# A minibinder against a Xanthomonadales response regulator

The target was a response regulator from a Xanthomonadales bacterium, possibly a single domain of the protein.

Target sequence: MTVPLLRSQAAILVVDDDPDILDLVEILVSEAGLQPHCHADGDSALAALDRGDCEPALALLDILMPVMDGHELADALRQRRPQLPILFVSGFSPRRVSISDEGGPTALLHKPFRPQQLLEQIRLLLEQV

The site combined a helical stretch (P19 to E31), a loop (K111 to R114) and the helix beginning at P115. It offered hydrophobic side chains such as L24, I27, L28 and F113, alongside the acids D20, D23, E26 and E31 and the basic R114.

The 63-residue binder met it with two helices and the loop after helix 2.

Starting binder: QEEDEDEELLYRLVKVWIVRRYLYNGGRISEDTFRRFINFLKSIFGTDELERILREVIEEIRR

Here is the predicted structure of the unmutated complex.
Amino acid sequence: MTVPLLRSQAAILVVDDDPDILDLVEILVSEAGLQPHCHADGDSALAALDRGDCEPALALLDILMPVMDGHELADALRQRRPQLPILFVSGFSPRRVSISDEGGPTALLHKPFRPQQLLEQIRLLLEQV
Amino acid sequence: QEEDEDEELLYRLVKVWIVRRYLYNGGRISEDTFRRFINFLKSIFGTDELERILREVIEEIRR
Repeated sequence: MTVPLLRSQAAILVVDDDPDILDLVEILVSEAGLQPHCHADGDSALAALDRGDCEPALALLDILMPVMDGHELADALRQRRPQLPILFVSGFSPRRVSISDEGGPTALLHKPFRPQQLLEQIRLLLEQV
Repeated sequence: QEEDEDEELLYRLVKVWIVRRYLYNGGRISEDTFRRFINFLKSIFGTDELERILREVIEEIRR
């Protein structure tokens, strides 16, 4: 039986500078019954949050982005929403990827990943809130 | 069982993604574009099944 609660559209802020990745993630998040809010850079995402255009339940961030990387964006998001769950997605990880233990729940998913891995990480982080 | 659910989800995801690109490109996908799509999708999802899945999706769309 389909549960009506699964039609609720928790907003997922998605930030990645690759438009093909944004499109894939948008589709995948939508398939899970969630509401994706996609941005190509950190400044656009922060502006939308500051305007009140998005009330995200979770931020899904690519780490390697020009100008403002995912860690810098996460810091900016956490200053606005200290408990916002953050899921980082990373391809090749440089020397070290640090996950801050300050603020709300944080997780990291390495590329490549299976579609269900992404959805499971989102579900787990949302349940911690 | 999780792999079966992953493959079903991957098929649906690829279908929507390709329909957007197929329609966007005027209903055609060159062999070079097909290779580029496979390489890109493999970089994200990492499965050897992507070439088979993509071919099946394209065949379904053509029907």

All structures and effects on binding were computed, not measured, and reflect how a structure prediction model judged the interface. Each design mutated the parent sequence, meaning the best binder so far.

## The binder's loop and the start of helix 1

The first design was E3Q+E5A+F45K. Binder E3 and E5 made little or no contact, while F45 rested on target L24, F113 and P115. The design was predicted to bind far worse, and no reliable pose emerged. Placing a charge on that hydrophobic patch was the likeliest cause.

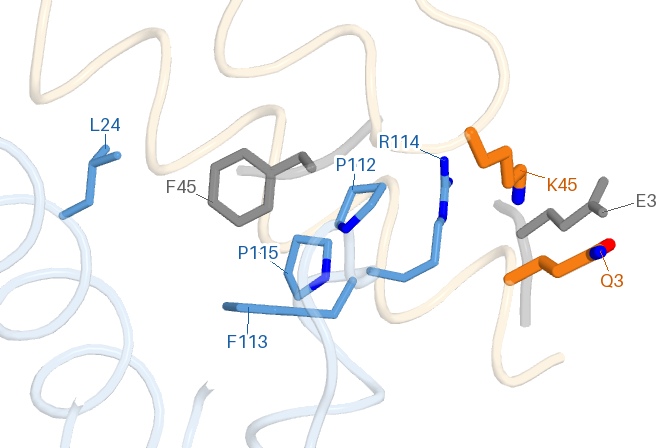
F45K and E3Q overlaid on the parent's pose near target L24, F113, R114 and P115, with old side chains gray, new ones orange and target residues blue. Only one of the repeated predictions is pictured each time, with dashes for its possible hydrogen bonds; a bond that most other predictions lack is treated as absent in the text.

In D6N+F40I+G46E, the original D6 had paired with target R114 and hydrogen-bonded to the Q116 backbone, F40 had covered target D20, I21 and L24, and G46 had grazed P112. This design was superior by the score and became the parent sequence. N6 kept the hydrogen bond, binder E3 took over the salt bridge, and I40 touched only D20. E46 packed on target P112 and F113 and made a backbone hydrogen bond to F113, which may have secured the loop, though no mutation could be credited alone.

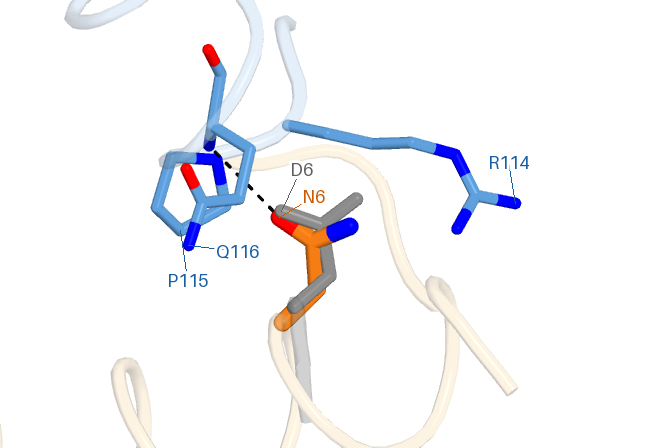
D6N beside target R114, P115 and Q116.

E5G+R21Q+E46R altered the peripheral E5, the loop's E46, and R21, which formed salt bridges with target D20 and D23. Together they were predicted to be harmless, and the parent sequence stayed. Q21 lost both bridges, suggesting they were dispensable. R46 kept the same packing and backbone bond, so charge seemed to matter little there.

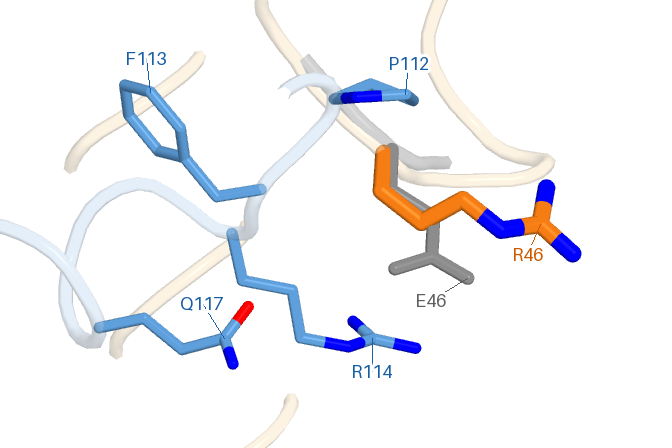
E46R with target P112, F113, R114 and Q117.

N6K+K42R+I44L changed N6, bonded to target Q116; K42, which skimmed P112; and I44, which packed on target F113 and bonded to its backbone. The combination was expected to reduce affinity. L44 added contacts with target I21, L24 and K111, but K6 lost its hydrogen bond and sat near target R114, whose bridge to binder E3 disappeared. Repulsion plausibly outweighed the extra packing.

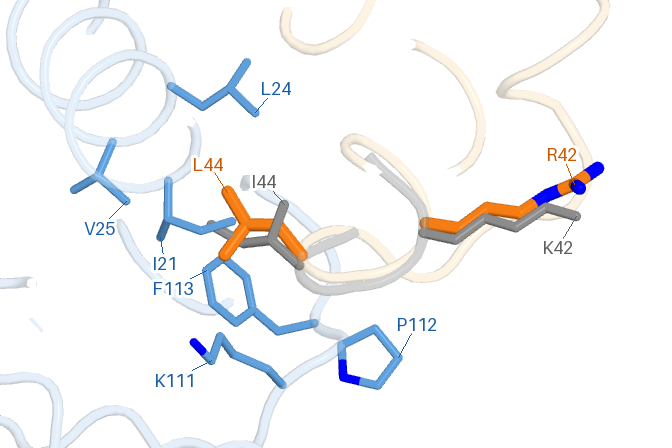
I44L and K42R near target I21, L24, K111, P112 and F113.

## The hydrophobic middle of the interface

Next came E2Q+E3K+L13F. Binder E2 had no steady partner, E3 paired with target R114, and L13 lay against target L28. The result was far inferior by the score. K3 made no contact, and although F13 still reached L28, binder L9 no longer did. The ring may have crowded its neighbour, compounding the lost salt bridge.

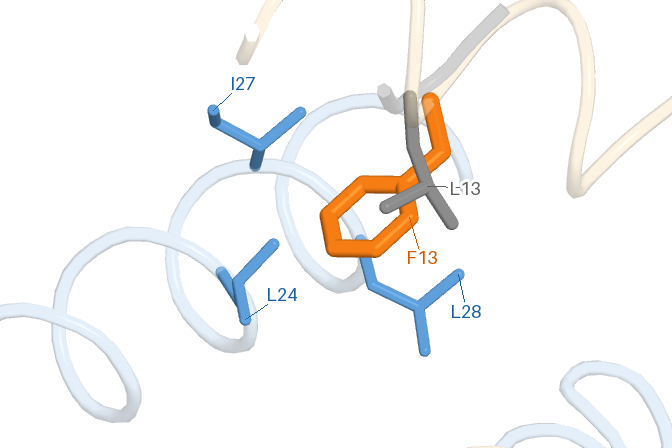
L13F facing target L24, I27 and L28.

L9M+T33E+I44V replaced L9, which touched target L28, E31 and P115, the noncontacting T33, and I44 at target F113. Predicted binding was about the same, so the parent sequence was retained. M9 traded E31 for target L119, while V44 kept the backbone bond and added target I21 and L24. Both positions apparently tolerated these similar hydrophobic residues, even as binder E3 lost its salt bridge.

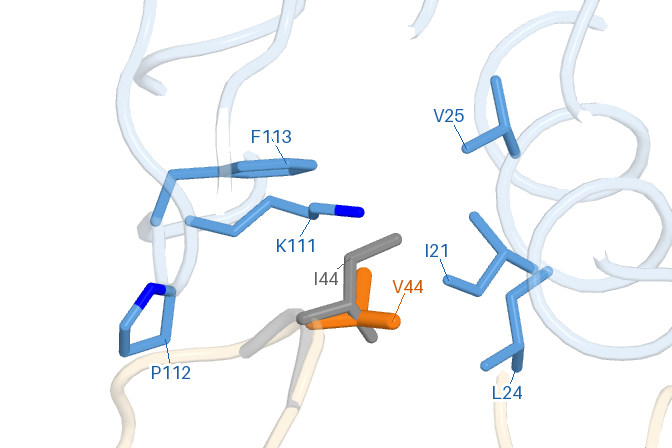
I44V among target I21, L24, K111 and F113.

E2D+L13I+W17F involved the noncontacting E2, L13 on target L28, and W17 on target L24 and I27. It was predicted to stabilize the complex and became the new parent sequence. I13 reached target I27, L28 and P115, F17 lay on target D20 and L24, and D2 touched nothing. The branched isoleucine and smaller ring probably fitted this surface better, though their contributions were not separated.

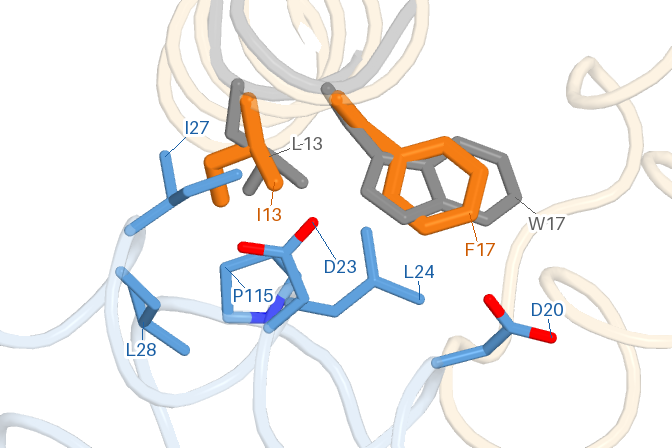
W17F and L13I against target D20, L24, I27, L28 and P115.

## The acidic rim and its neighbours

Before R20M+I40A+L41F, binder R20 had bridged target D23 and E26 and packed on I27, while I40 touched target D20 and L41 touched target L24. The design was predicted to bind worse. M20 retained only the I27 contact, whereas A40 and F41 kept their partners. Losing the salt bridges was the clearest explanation.

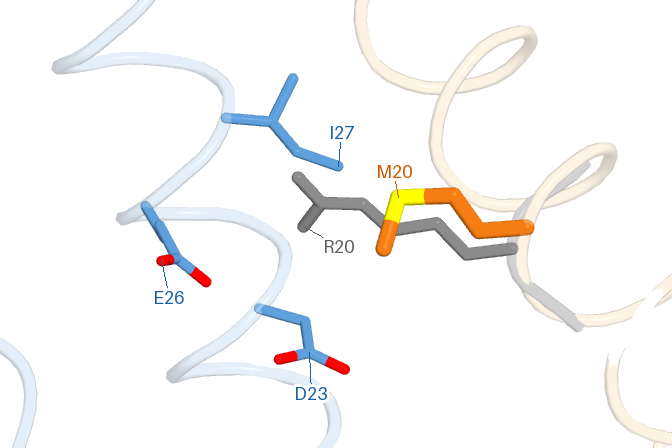
R20M beside target D23, E26 and I27.

I13V+R21E+K42R changed I13 on target I27, L28 and P115, R21 at target D20 and D23, and K42 near target P112. It was inferior by the score. V13 no longer reached P115, E21 faced two acids, and R42 stayed marginal. Since glutamine had been tolerated at 21, repulsion or the shorter side chain at 13 probably mattered more than the missing bridges.

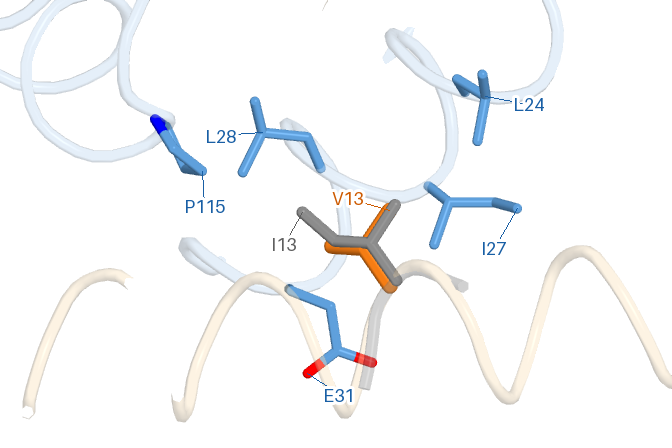
I13V with target L24, I27, L28 and P115.

R12M+F17E+K42A replaced R12, the partner of target E31; F17, which lay on target D20 and L24; and the peripheral K42. A large reduction in affinity was expected. The binder could not be placed with confidence, but glutamate at 17 would presumably suit neither an acid nor a leucine, and methionine at 12 could form no salt bridge.

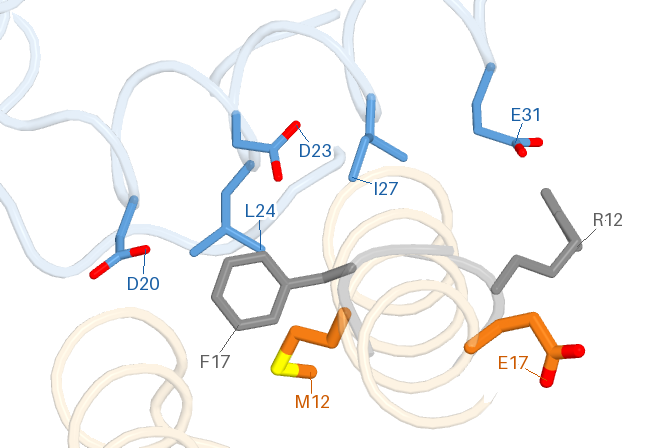
F17E and R12M overlaid on the parent's pose near target D20, D23, L24, I27 and E31.

R12S+F17W+F45V revisited binder 12 and 17, along with F45 on target L24, F113 and P115. The set was predicted to be very harmful. S12 still hydrogen-bonded to target E31 and W17 packed broadly, but V45 only brushed its neighbours. Tryptophan had served in earlier parents, so the lost ring at 45, perhaps with the lost charge at 12, was the stronger suspect.

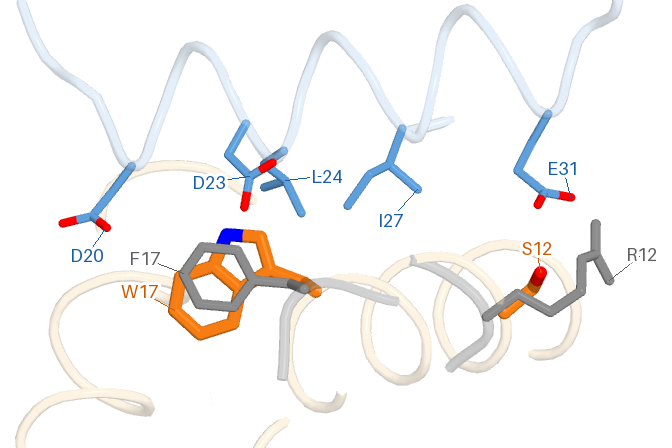
F17W and R12S along target D20, D23, L24, I27 and E31.

## Packing around target L24, L28 and P115

In E3Y+I13A+I44V, the outgoing E3 had paired with target R114, I13 had spanned target I27, L28 and P115, and I44 had touched target I21 and F113. Binding was predicted to be much worse. Y3 found no partner, A13 scarcely reached I27, and V44 kept its contacts and added target L24. The design with L9M had tolerated both V44 and loss of the R114 bridge, which pointed to a gap left at 13.

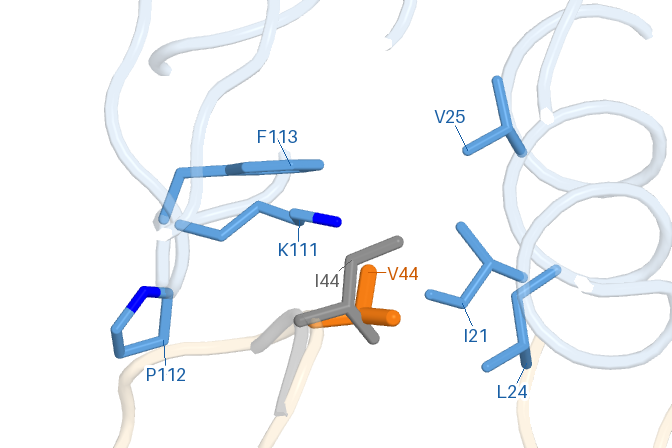
I44V near target I21, L24, P112 and F113.

N6Y+L9W+E46F introduced three aromatics. N6 had bonded to target Q116, L9 had packed on target L28, E31, P115 and Q116, and E46 on target P112 and F113. The mutations were predicted to destabilize the complex greatly, leaving no dependable pose. Excess bulk around P115 was plausible, but no contacts were available to confirm it.

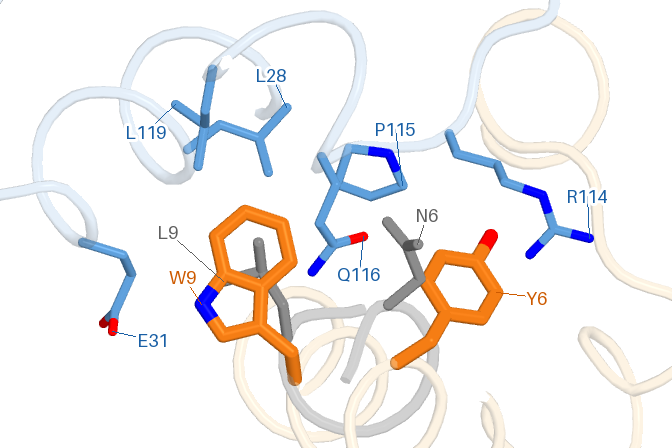
L9W and N6Y near target L28, E31, R114, P115 and Q116.

L41A+K42R+I44V changed helix 2, where L41 touched target L24, K42 grazed target P112, and I44 met target I21 and F113. This design was predicted to bind worse. A41 all but lost L24, V44 held its contacts, and binder E3 lost its bridge. Reduced packing at 41 was the likely cost, although K42R, present only in inferior designs, could not be cleared.

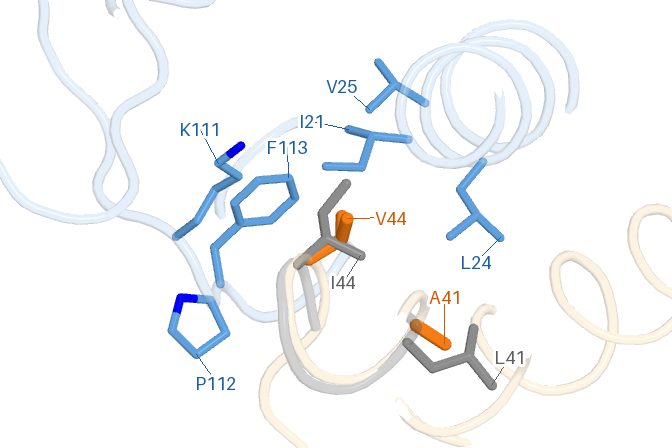
I44V and L41A around target I21, L24 and F113.

L10K+R12N+F45R replaced L10 on target P115, R12 at target E31, and F45 on target L24, F113 and P115. It was far inferior by the score and gave no trustworthy pose. Two charges in place of the hydrophobic cover on P115 probably explained much of this.

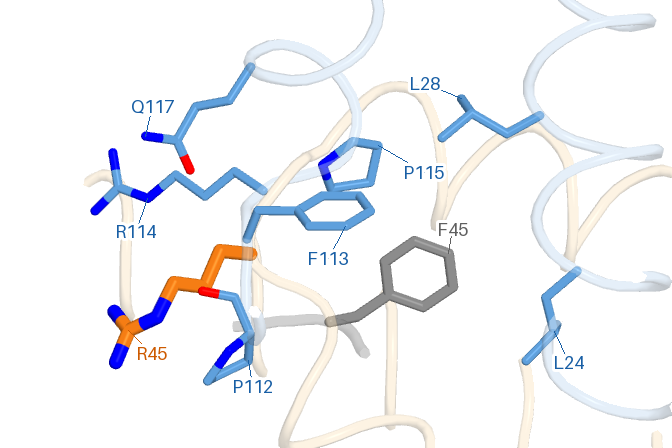
F45R overlaid on the parent's pose near target L24, F113, R114 and P115.

I13F+R20H+I40V altered I13 on target I27, L28 and P115, R20 at target D23 and E26, and I40 on target D20. It was expected to reduce affinity sharply, and its placement was uncertain. Phenylalanine at 13 may again have been too large, and a mostly neutral histidine would be a poor partner for two acids.

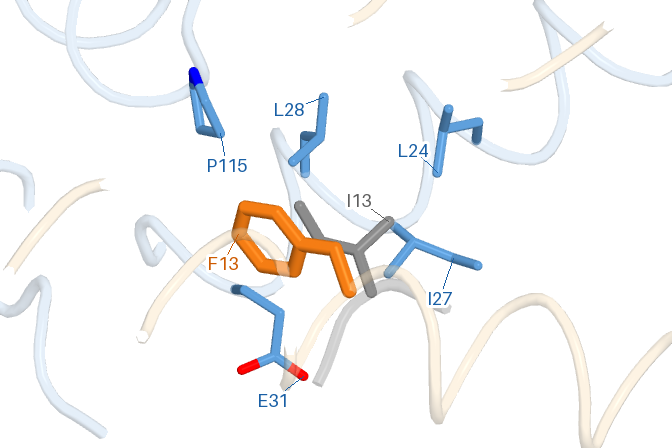
I13F amid target L24, I27, L28 and P115.

## The resulting interface

The best design combined D6N+F40I+G46E with E2D+L13I+W17F. It was far superior to the start by the score, with a confidently predicted interface.

Final binder: QDEDENEELLYRIVKVFIVRRYLYNGGRISEDTFRRFINILKSIFETDELERILREVIEEIRR

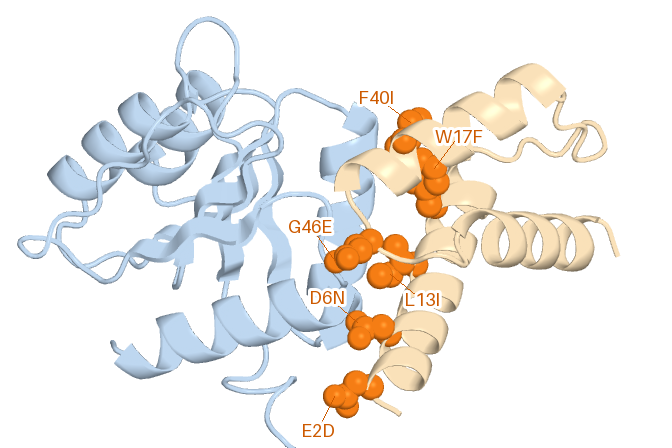
The final complex, with the target pale blue, the binder pale orange and side chains differing from the start as orange spheres.

Because mutations always came in threes, preferences at single positions remain inferences. The predictions favored hydrophobic cover for target L24, I27, L28, F113 and P115. That meant phenylalanine at binder 45, isoleucine at 13, an aromatic at 17 and medium aliphatic side chains at 9, 10, 41 and 44, with isoleucine retained at 40.

At the edges they favored arginine at binder 20 for target D23 and E26, arginine at 12 for target E31, and asparagine at 6 for the target Q116 backbone. Binder 44 and 46 held the target F113 backbone, with either glutamate or arginine tolerated at 46. The salt bridges from binder 3 and 21 appeared less important.

The predictions argued against charges on the hydrophobic patch, acids facing target D20 and D23, and lysine near target R114. They also disfavored smaller side chains at binder 13, 41 or 45, and bulky rings at 9 or 13.